Engineer: How does a small helical binder cover exposed aromatic and aliphatic side chains while also satisfying the backbone groups and arginines around them? That is the problem posed by this site on the type IV pilus assembly protein PilZ from Alteromonadales.

The target sequence: MVTLEVQFDSLAQLFRAYMPFVRHGGLFFVSSHEYQLGDWVEARYRLPESAEWHEFGGKVVWINPLGSQGGRPPGVGIAFGDEQNPHKPRIEQLLADQLGSNQLTSTM

The starting minibinder, 75 residues long: STPEDRWGVRLFDQLMDHGEEFANIDGAVRKLRKILKLASPKNRRRILKKLKEYAELMTDEAKKKVLGLVKEVEQ

Computed backbone of the complex, before any changes:
Amino acid sequence: MVTLEVQFDSLAQLFRAYMPFVRHGGLFFVSSHEYQLGDWVEARYRLPESAEWHEFGGKVVWINPLGSQGGRPPGVGIAFGDEQNPHKPRIEQLLADQLGSNQLTSTM
Amino acid sequence: STPEDRWGVRLFDQLMDHGEEFANIDGAVRKLRKILKLASPKNRRRILKKLKEYAELMTDEAKKKVLGLVKEVEQ
Repeated sequence: MVTLEVQFDSLAQLFRAYMPFVRHGGLFFVSSHEYQLGDWVEARYRLPESAEWHEFGGKVVWINPLGSQGGRPPGVGIAFGDEQNPHKPRIEQLLADQLGSNQLTSTM
Repeated sequence: STPEDRWGVRLFDQLMDHGEEFANIDGAVRKLRKILKLASPKNRRRILKKLKEYAELMTDEAKKKVLGLVKEVEQ
């Protein structure tokens, strides 16, 4: 099975991929592979200016299908596995340090 | 379907394609309410079904607000 992966080059890219409304947090991965909600997948990500890969398994909780008209590439959101996961607090701490001003908050 | 229904369906698809809009759950609910108000009965049912599926995967707070909207519309 192919492991989903993303290397984040900026905090803006990380912010767009992070899903705080998902139970335990989640991360969006670009993929043309077909998924269903609830599928279990393996994933890894690398934060900006870091050499470390962070690996996790989780469930598909969001789907942007192939051929979408919304402009976002096809892909899936994967939930972090549990309430005690290290990924959610790591990412939120990083984004909170950058989001201390309203200047980084997207308005759509 | 009316032009307004088709426009609302496009906006719904766009909202779902940009899942980050749900980081501001109150804003997302306001957009969804407008979309559902303009939707045909057929498209309203389709949209409500999808909202129920995604709500089960959200935080307790977000789920409560999304399902609250669903109940409001189904009255």

Analyst: All the structures and outcomes here are computed rather than measured, with each predicted complex judged at its interface.

Engineer: The first round is E21W/T59I. Binder Glu21 has no stable partner, while Thr59 lies against target Phe21 and shares a backbone hydrogen bond with it. What happens?

Analyst: Predicted affinity decreases sharply, and the model cannot place the binder reliably. Isoleucine may disturb the loop that pairs with target Phe21, but the effects of the two swaps cannot be separated.

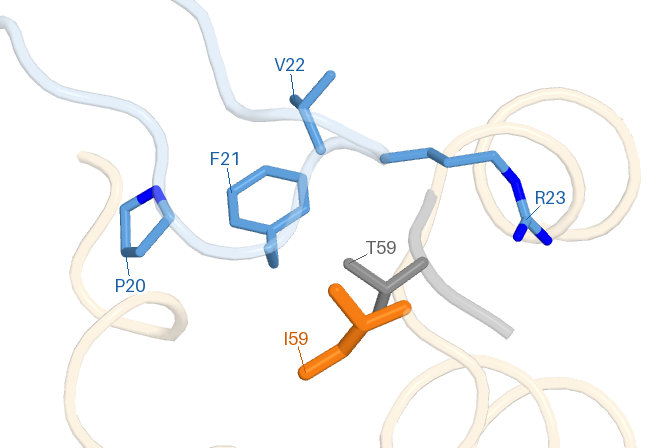
T59I is shown with the old side chain in gray, the new one in orange, and target Pro20, Phe21, Val22 and Arg23 in blue. In every panel, a dashed line is a polar contact in that particular model; the description keeps to bonds found in a majority of the models.

Engineer: What about Y54W? Binder Tyr54, in helix 4, rests against target Leu37 and Trp62 and hydrogen bonds to the backbone of Ile63.

Analyst: Predicted binding is much weaker, with no dependable docking arrangement. The larger indole probably cannot reproduce the fit and hydrogen bond of tyrosine.

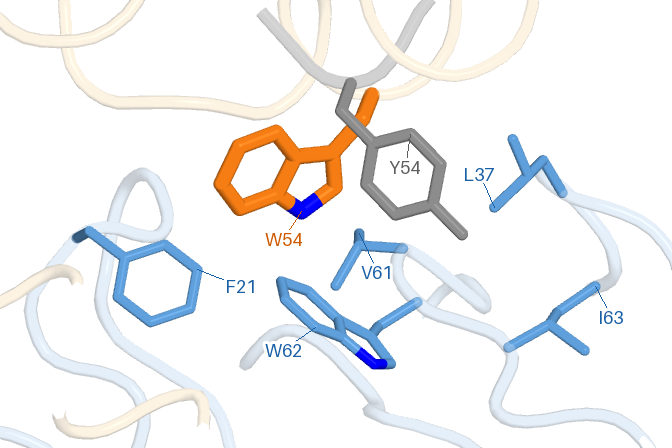
Y54W is shown among target Phe21, Leu37, Val61, Trp62 and Ile63.

Engineer: E20L/Y54M replaces that same tyrosine along with binder Glu20, which forms salt bridges from helix 2 to target Arg16 and Arg72. How does it fare?

Analyst: It is far inferior by the score, and its placement is uncertain. Leucine cannot form salt bridges and methionine has neither ring nor hydroxyl, so either swap could be responsible.

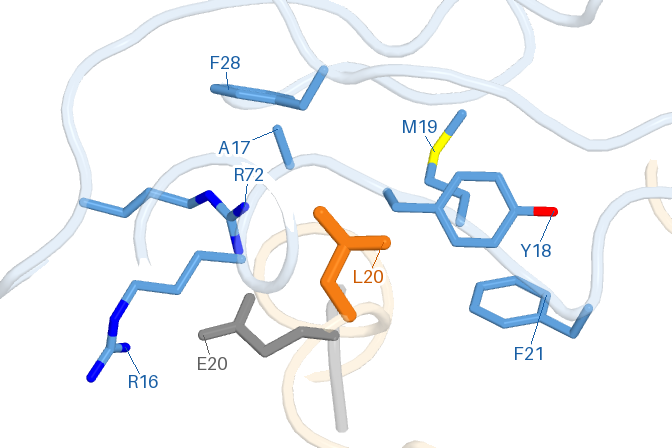
E20L is shown with nearby target residues, including Arg16, Phe21 and Arg72.

Engineer: And K31F? Binder Lys31 sits in helix 3, without lasting contact with the target.

Analyst: By the model, this variant is much less likely to bind and has no well-defined position. The contacts do not explain the loss.

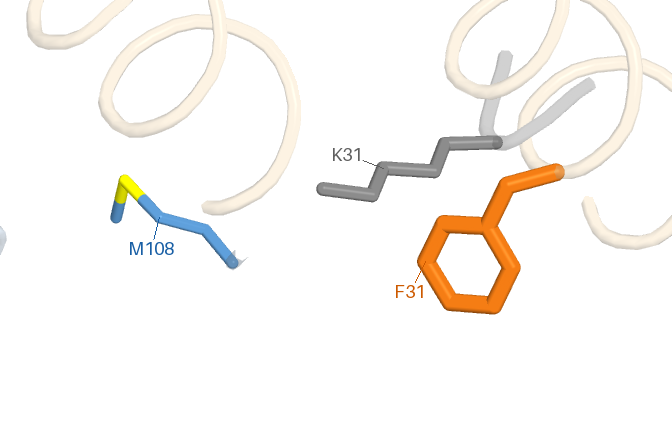
K31F is overlaid on the earlier design's pose, near target Met108.

Engineer: Next is H18F/E21Y. Binder His18, in a loop, only grazes target Gly70 and Arg72, and binder Glu21 has no regular partner.

Analyst: Predicted affinity decreases, and the docking becomes unreliable. Two polar side chains give way to larger aromatics, but no specific lost contact accounts for the result.

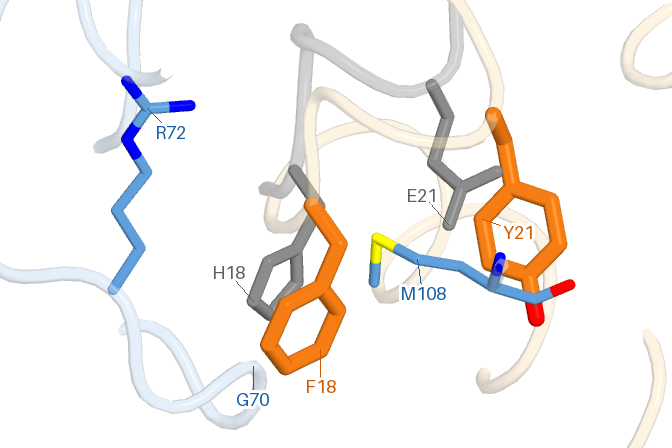
H18F/E21Y is overlaid on the earlier design's pose, with target Gly70, Arg72 and Met108.

Engineer: Y54F keeps the ring that meets target Leu37 and Trp62 and omits the hydroxyl that reaches Ile63. What follows?

Analyst: Much weaker predicted binding, with no settled arrangement. Since only the hydroxyl differs, its hydrogen bond to the target backbone probably helps hold the binder in place.

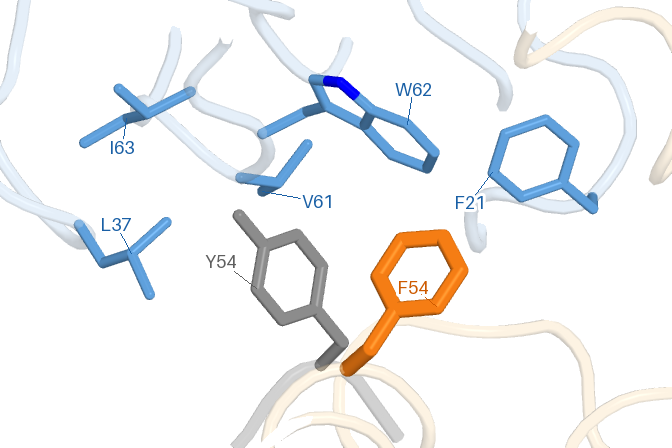
Y54F is shown among target Phe21, Leu37, Val61, Trp62 and Ile63.

Engineer: K31V puts a smaller side chain in place of the binder's unpartnered Lys31. How does that compare?

Analyst: It is far inferior by the score and cannot be placed with confidence. Both hydrophobic replacements fare badly, so lysine may support the binder's own fold or surface, though the contacts offer no evidence for that.

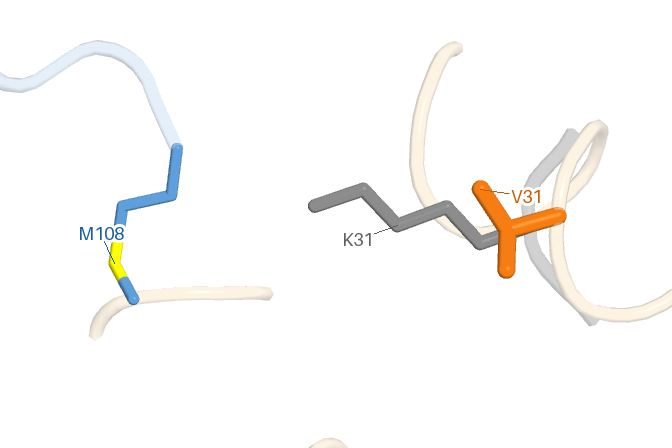
K31V is overlaid on the earlier design's pose, near target Met108.

Engineer: Now D17N/L57M. Binder Asp17, in helix 1, touches target Asn64 and Gly70 and hydrogen bonds to Ser68 and the Gly70 backbone. Binder Leu57, in helix 4, meets target Leu37 and Val61 and pairs backbone to backbone with Arg23.

Analyst: Predicted affinity increases greatly, and both swaps carry forward in the best design so far. Binder Asn17 lies against target Asn64 and makes a backbone hydrogen bond to it. Binder Met57 keeps the contacts with target Arg23 and Val61, while neighboring Met58 now reaches target Trp62. A neutral amide may be easier to bury than a carboxylate, and flexible methionine may let the helix settle, but neither swap can take the credit alone.

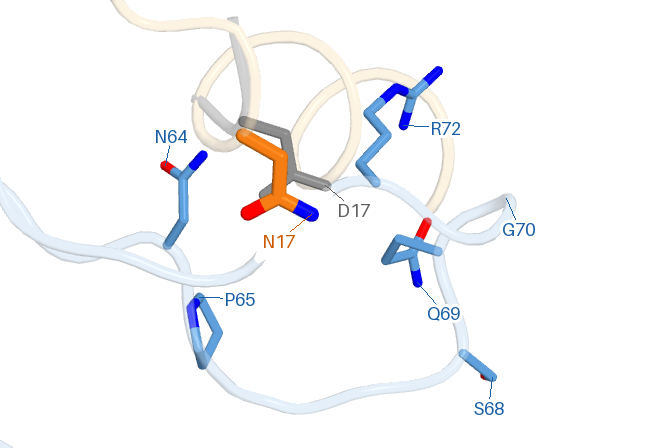
D17N is shown beside target Asn64, Pro65, Ser68, Gln69, Gly70 and Arg72.

Engineer: On that design, what does Q14E do? Binder Gln14, in helix 1, just brushes target Gln69.

Analyst: It makes predicted binding much weaker. Glu14 has only glancing contact with target Gln69 and Gly70. A negative charge near this loop may be costly in this design, but such faint contacts explain little.

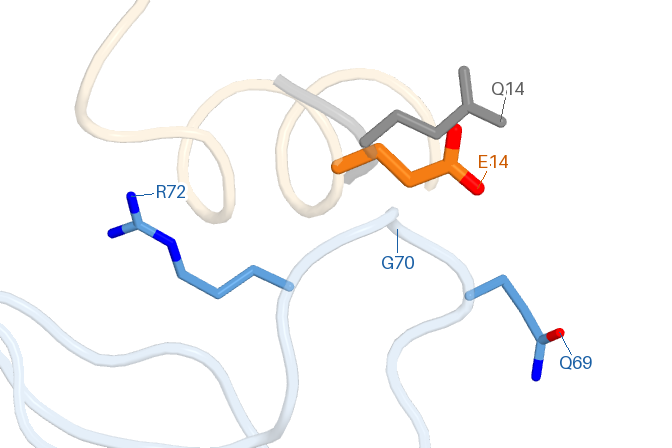
Q14E is shown near target Gln69, Gly70 and Arg72.

Engineer: How about H18F alone? In the best design so far, binder His18 leans on target Arg72.

Analyst: The variant is far less likely to bind, by the model. Phe18 still meets target Arg72, but binder Asn17 loses its backbone hydrogen bond to target Asn64. Histidine may help shape this part of the binder, which also fits the H18F/E21Y result.

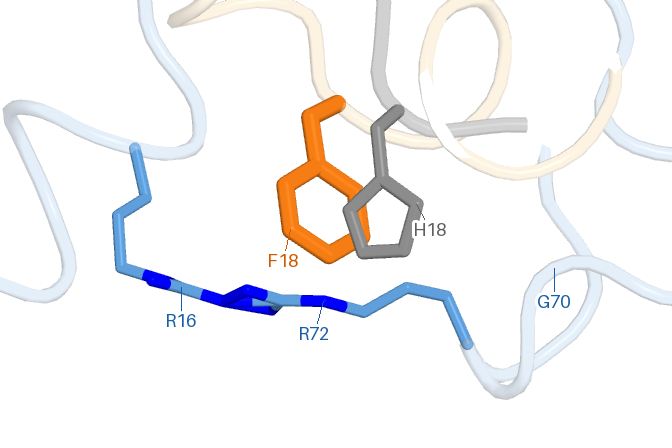
H18F is shown with target Arg16, Gly70 and Arg72.

Engineer: Then M57Y. Binder Met57 touches target Val61 and shares a backbone hydrogen bond with Arg23.

Analyst: Predicted binding is stronger, making this the best design so far. Tyr57 retains both interactions and adds contact with target Leu37. Leucine also reached both aliphatic residues, so the advantage may lie in how a broad, rigid ring covers them.

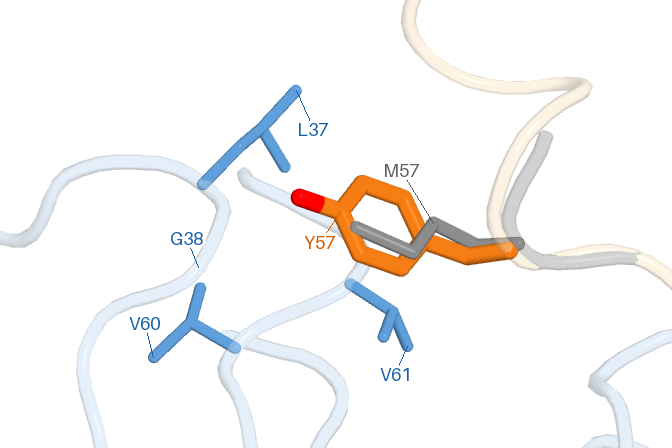
M57Y is shown against target Leu37, Gly38, Val60 and Val61.

Engineer: With Tyr57 carried forward, what about A23G? Binder Ala23, in helix 2, sits against target Pro20.

Analyst: Predicted affinity decreases steeply. Gly23 only skims target Pro20 and Phe21, and the binder shifts, bringing its Phe12 onto target Trp62. Binder Met16 loses its backbone hydrogen bond to that tryptophan, and Asn17 leaves target Asn64 and Ser68. The alanine methyl probably provides both a snug contact and helix stability.

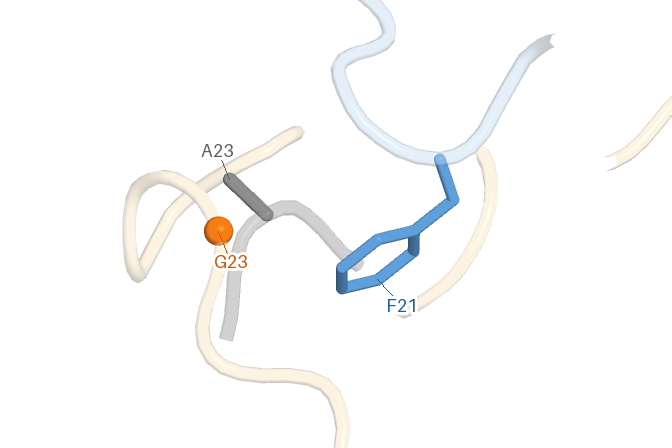
A23G is shown near target Phe21, with the old binder overlaid on the new pose.

Engineer: Consider N17S/Y54L. Binder Asn17 now contacts target Asn64 and hydrogen bonds to Ser68, while Tyr54 still engages target Leu37, Trp62 and Ile63.

Analyst: The pair is inferior by the score. Ser17 makes only faint contacts with the target. Leu54 keeps touching target Leu37 and Trp62 but cannot hydrogen bond to Ile63, and binder Met58 loses contact with Trp62. Both shorter side chains give up a hydrogen bond, so either may contribute.

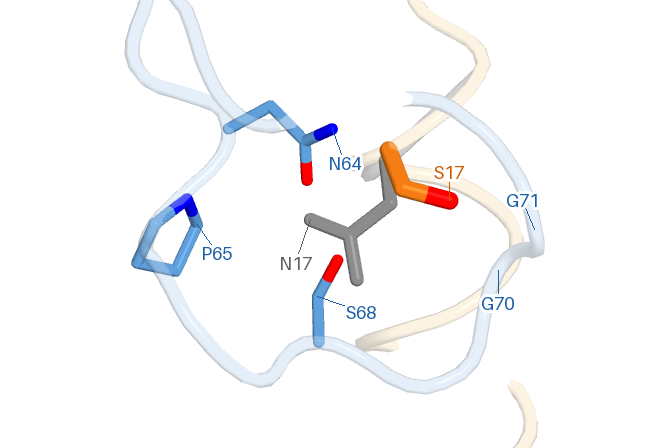
N17S is shown beside target Asn64, Pro65, Ser68, Gly70 and Gly71.

Engineer: What does F22K do? Binder Phe22, in helix 2, nestles against target Phe21 and Trp62.

Analyst: Predicted binding becomes far weaker. The binder moves, leaving Lys22 in marginal contact with target Ser101, and binder Leu11 and Phe12 replace Met16 at target Trp62. A charged, flexible chain seems a poor substitute for a ring in this aromatic cluster.

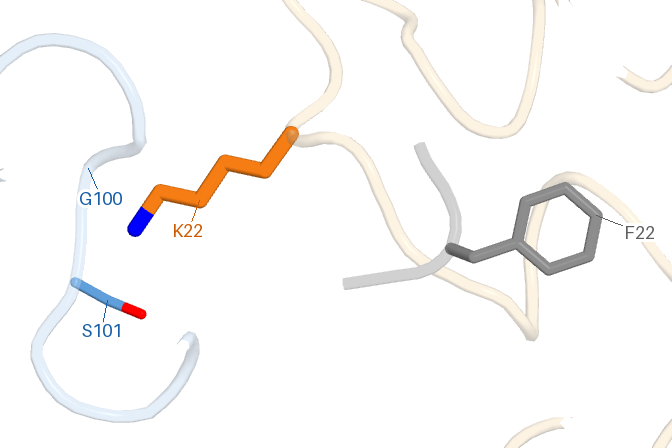
F22K is shown near target Gly100 and Ser101, with the old binder overlaid on the new pose.

Engineer: And N17S/N24V? Binder Asn17 engages target Asn64 and Ser68, while binder Asn24, in a loop, touches target Met108 and hydrogen bonds to its backbone.

Analyst: By the model, binding is much less likely. Neither new residue holds a contact, and the binder shifts, separating its Met16 from target Trp62 and its Phe22 from target Phe21. The asparagines' hydrogen bonds may help set the orientation, though this round isolates neither.

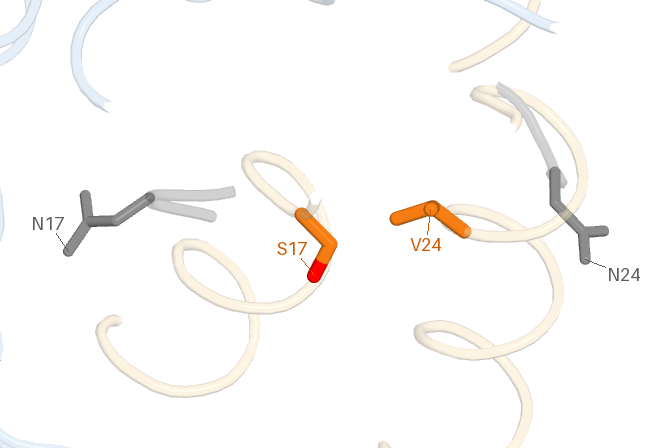
N17S/N24V is shown with the old binder overlaid on the new pose and no target residue close enough to draw.

Engineer: Next comes Y57V/T59W. Binder Tyr57 covers target Leu37 and Val61 and pairs with the Arg23 backbone, while binder Thr59 lies along target Phe21 and pairs with its backbone.

Analyst: There is a large decrease in predicted affinity, and no trustworthy placement emerges. Valine offers less surface and suits helices poorly, while tryptophan may crowd the loop. Either could disrupt the backbone pairing.

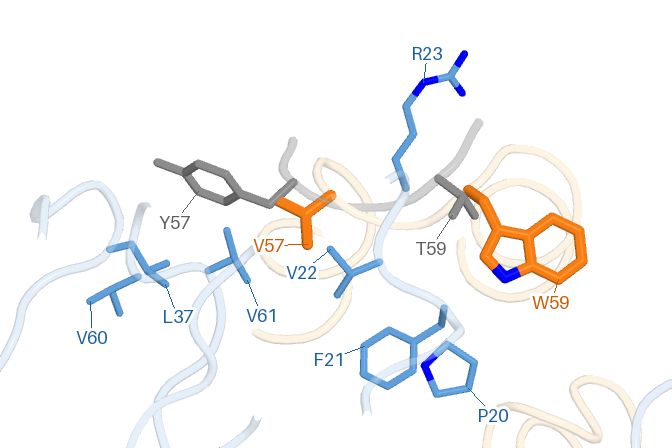
Y57V/T59W is shown with target residues including Phe21, Arg23, Leu37 and Val61.

Engineer: What of M16S/N24S? Binder Met16, in helix 1, presses against target Trp62 and makes a backbone hydrogen bond to it, and binder Asn24 holds target Met108.

Analyst: That variant is far inferior by the score. The binder is displaced, with Ser16 only brushing target Arg16, Tyr18, Phe21 and Arg72, and Ser24 left without a partner. Binder Leu11 moves onto target Trp62. Serine is probably too small to cover the indole as methionine does, although losing Asn24 may matter too.

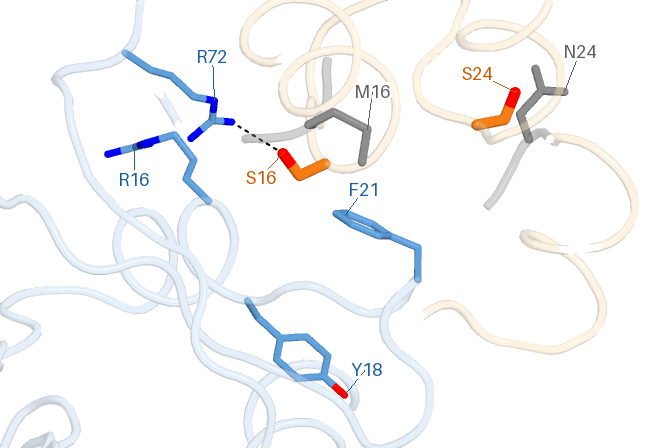
M16S/N24S is shown with target Arg16, Tyr18, Phe21 and Arg72, with the old binder overlaid on the new pose.

Engineer: What does Q14E do in the design carrying Tyr57? Here binder Gln14 has no persistent target contact.

Analyst: Predicted affinity is essentially unchanged, and the swap is not kept. Glu14 also stays clear of the target. That separation may explain why the charge is tolerated here but costly in the Met57 design, where it grazes the target loop.

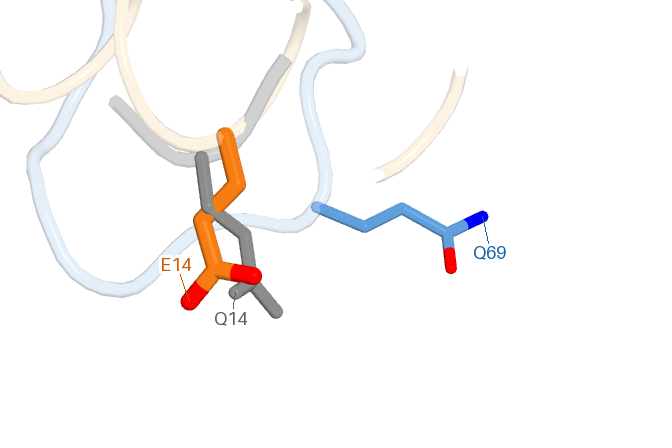
Q14E is shown near target Gln69.

Engineer: Which design comes out best overall?

Analyst: The one carrying D17N/L57Y relative to the start. Its predicted binding is much stronger, and its interface is modelled with confidence.

Its sequence: STPEDRWGVRLFDQLMNHGEEFANIDGAVRKLRKILKLASPKNRRRILKKLKEYAEYMTDEAKKKVLGLVKEVEQ

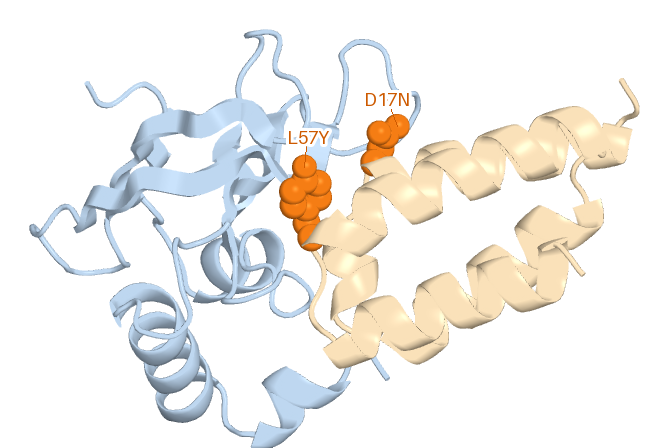
The whole final complex is shown with the target in pale blue, the binder in pale orange, and side chains that differ from the start as orange spheres.

Engineer: So what does this target want from a binder?

Analyst: The predictions favor a hydrophobic center, with binder Met16, Phe22, Tyr54 and Met58 gathered around target Trp62, and Phe22 also meeting target Phe21. Binder position 54 does best with tyrosine, whose hydroxyl reaches the target Ile63 backbone. At binder position 57, tyrosine is favored over methionine and covers target Leu37 and Val61. Binder Ala23 supplies a small contact with target Pro20.

Around that center, the favored design places neutral amides at binder positions 17 and 24, hydrogen bonded to target Ser68 and Met108. Binder residues 57 to 59 make backbone hydrogen bonds with target Arg23 and Phe21, while binder Glu20 and Asp60 form salt bridges with target Arg72 and Arg23, respectively. No single swap isolates the worth of these polar contacts.

The predictions argue against putting charge into the aromatic cluster, removing the binder's Tyr54 hydroxyl, or using glycine at its position 23. Less directly, they disfavor shrinking binder Met16 or enlarging Thr59. They also favor keeping binder His18 and Lys31 over the hydrophobic replacements tried, even though both lie outside the center of the interface.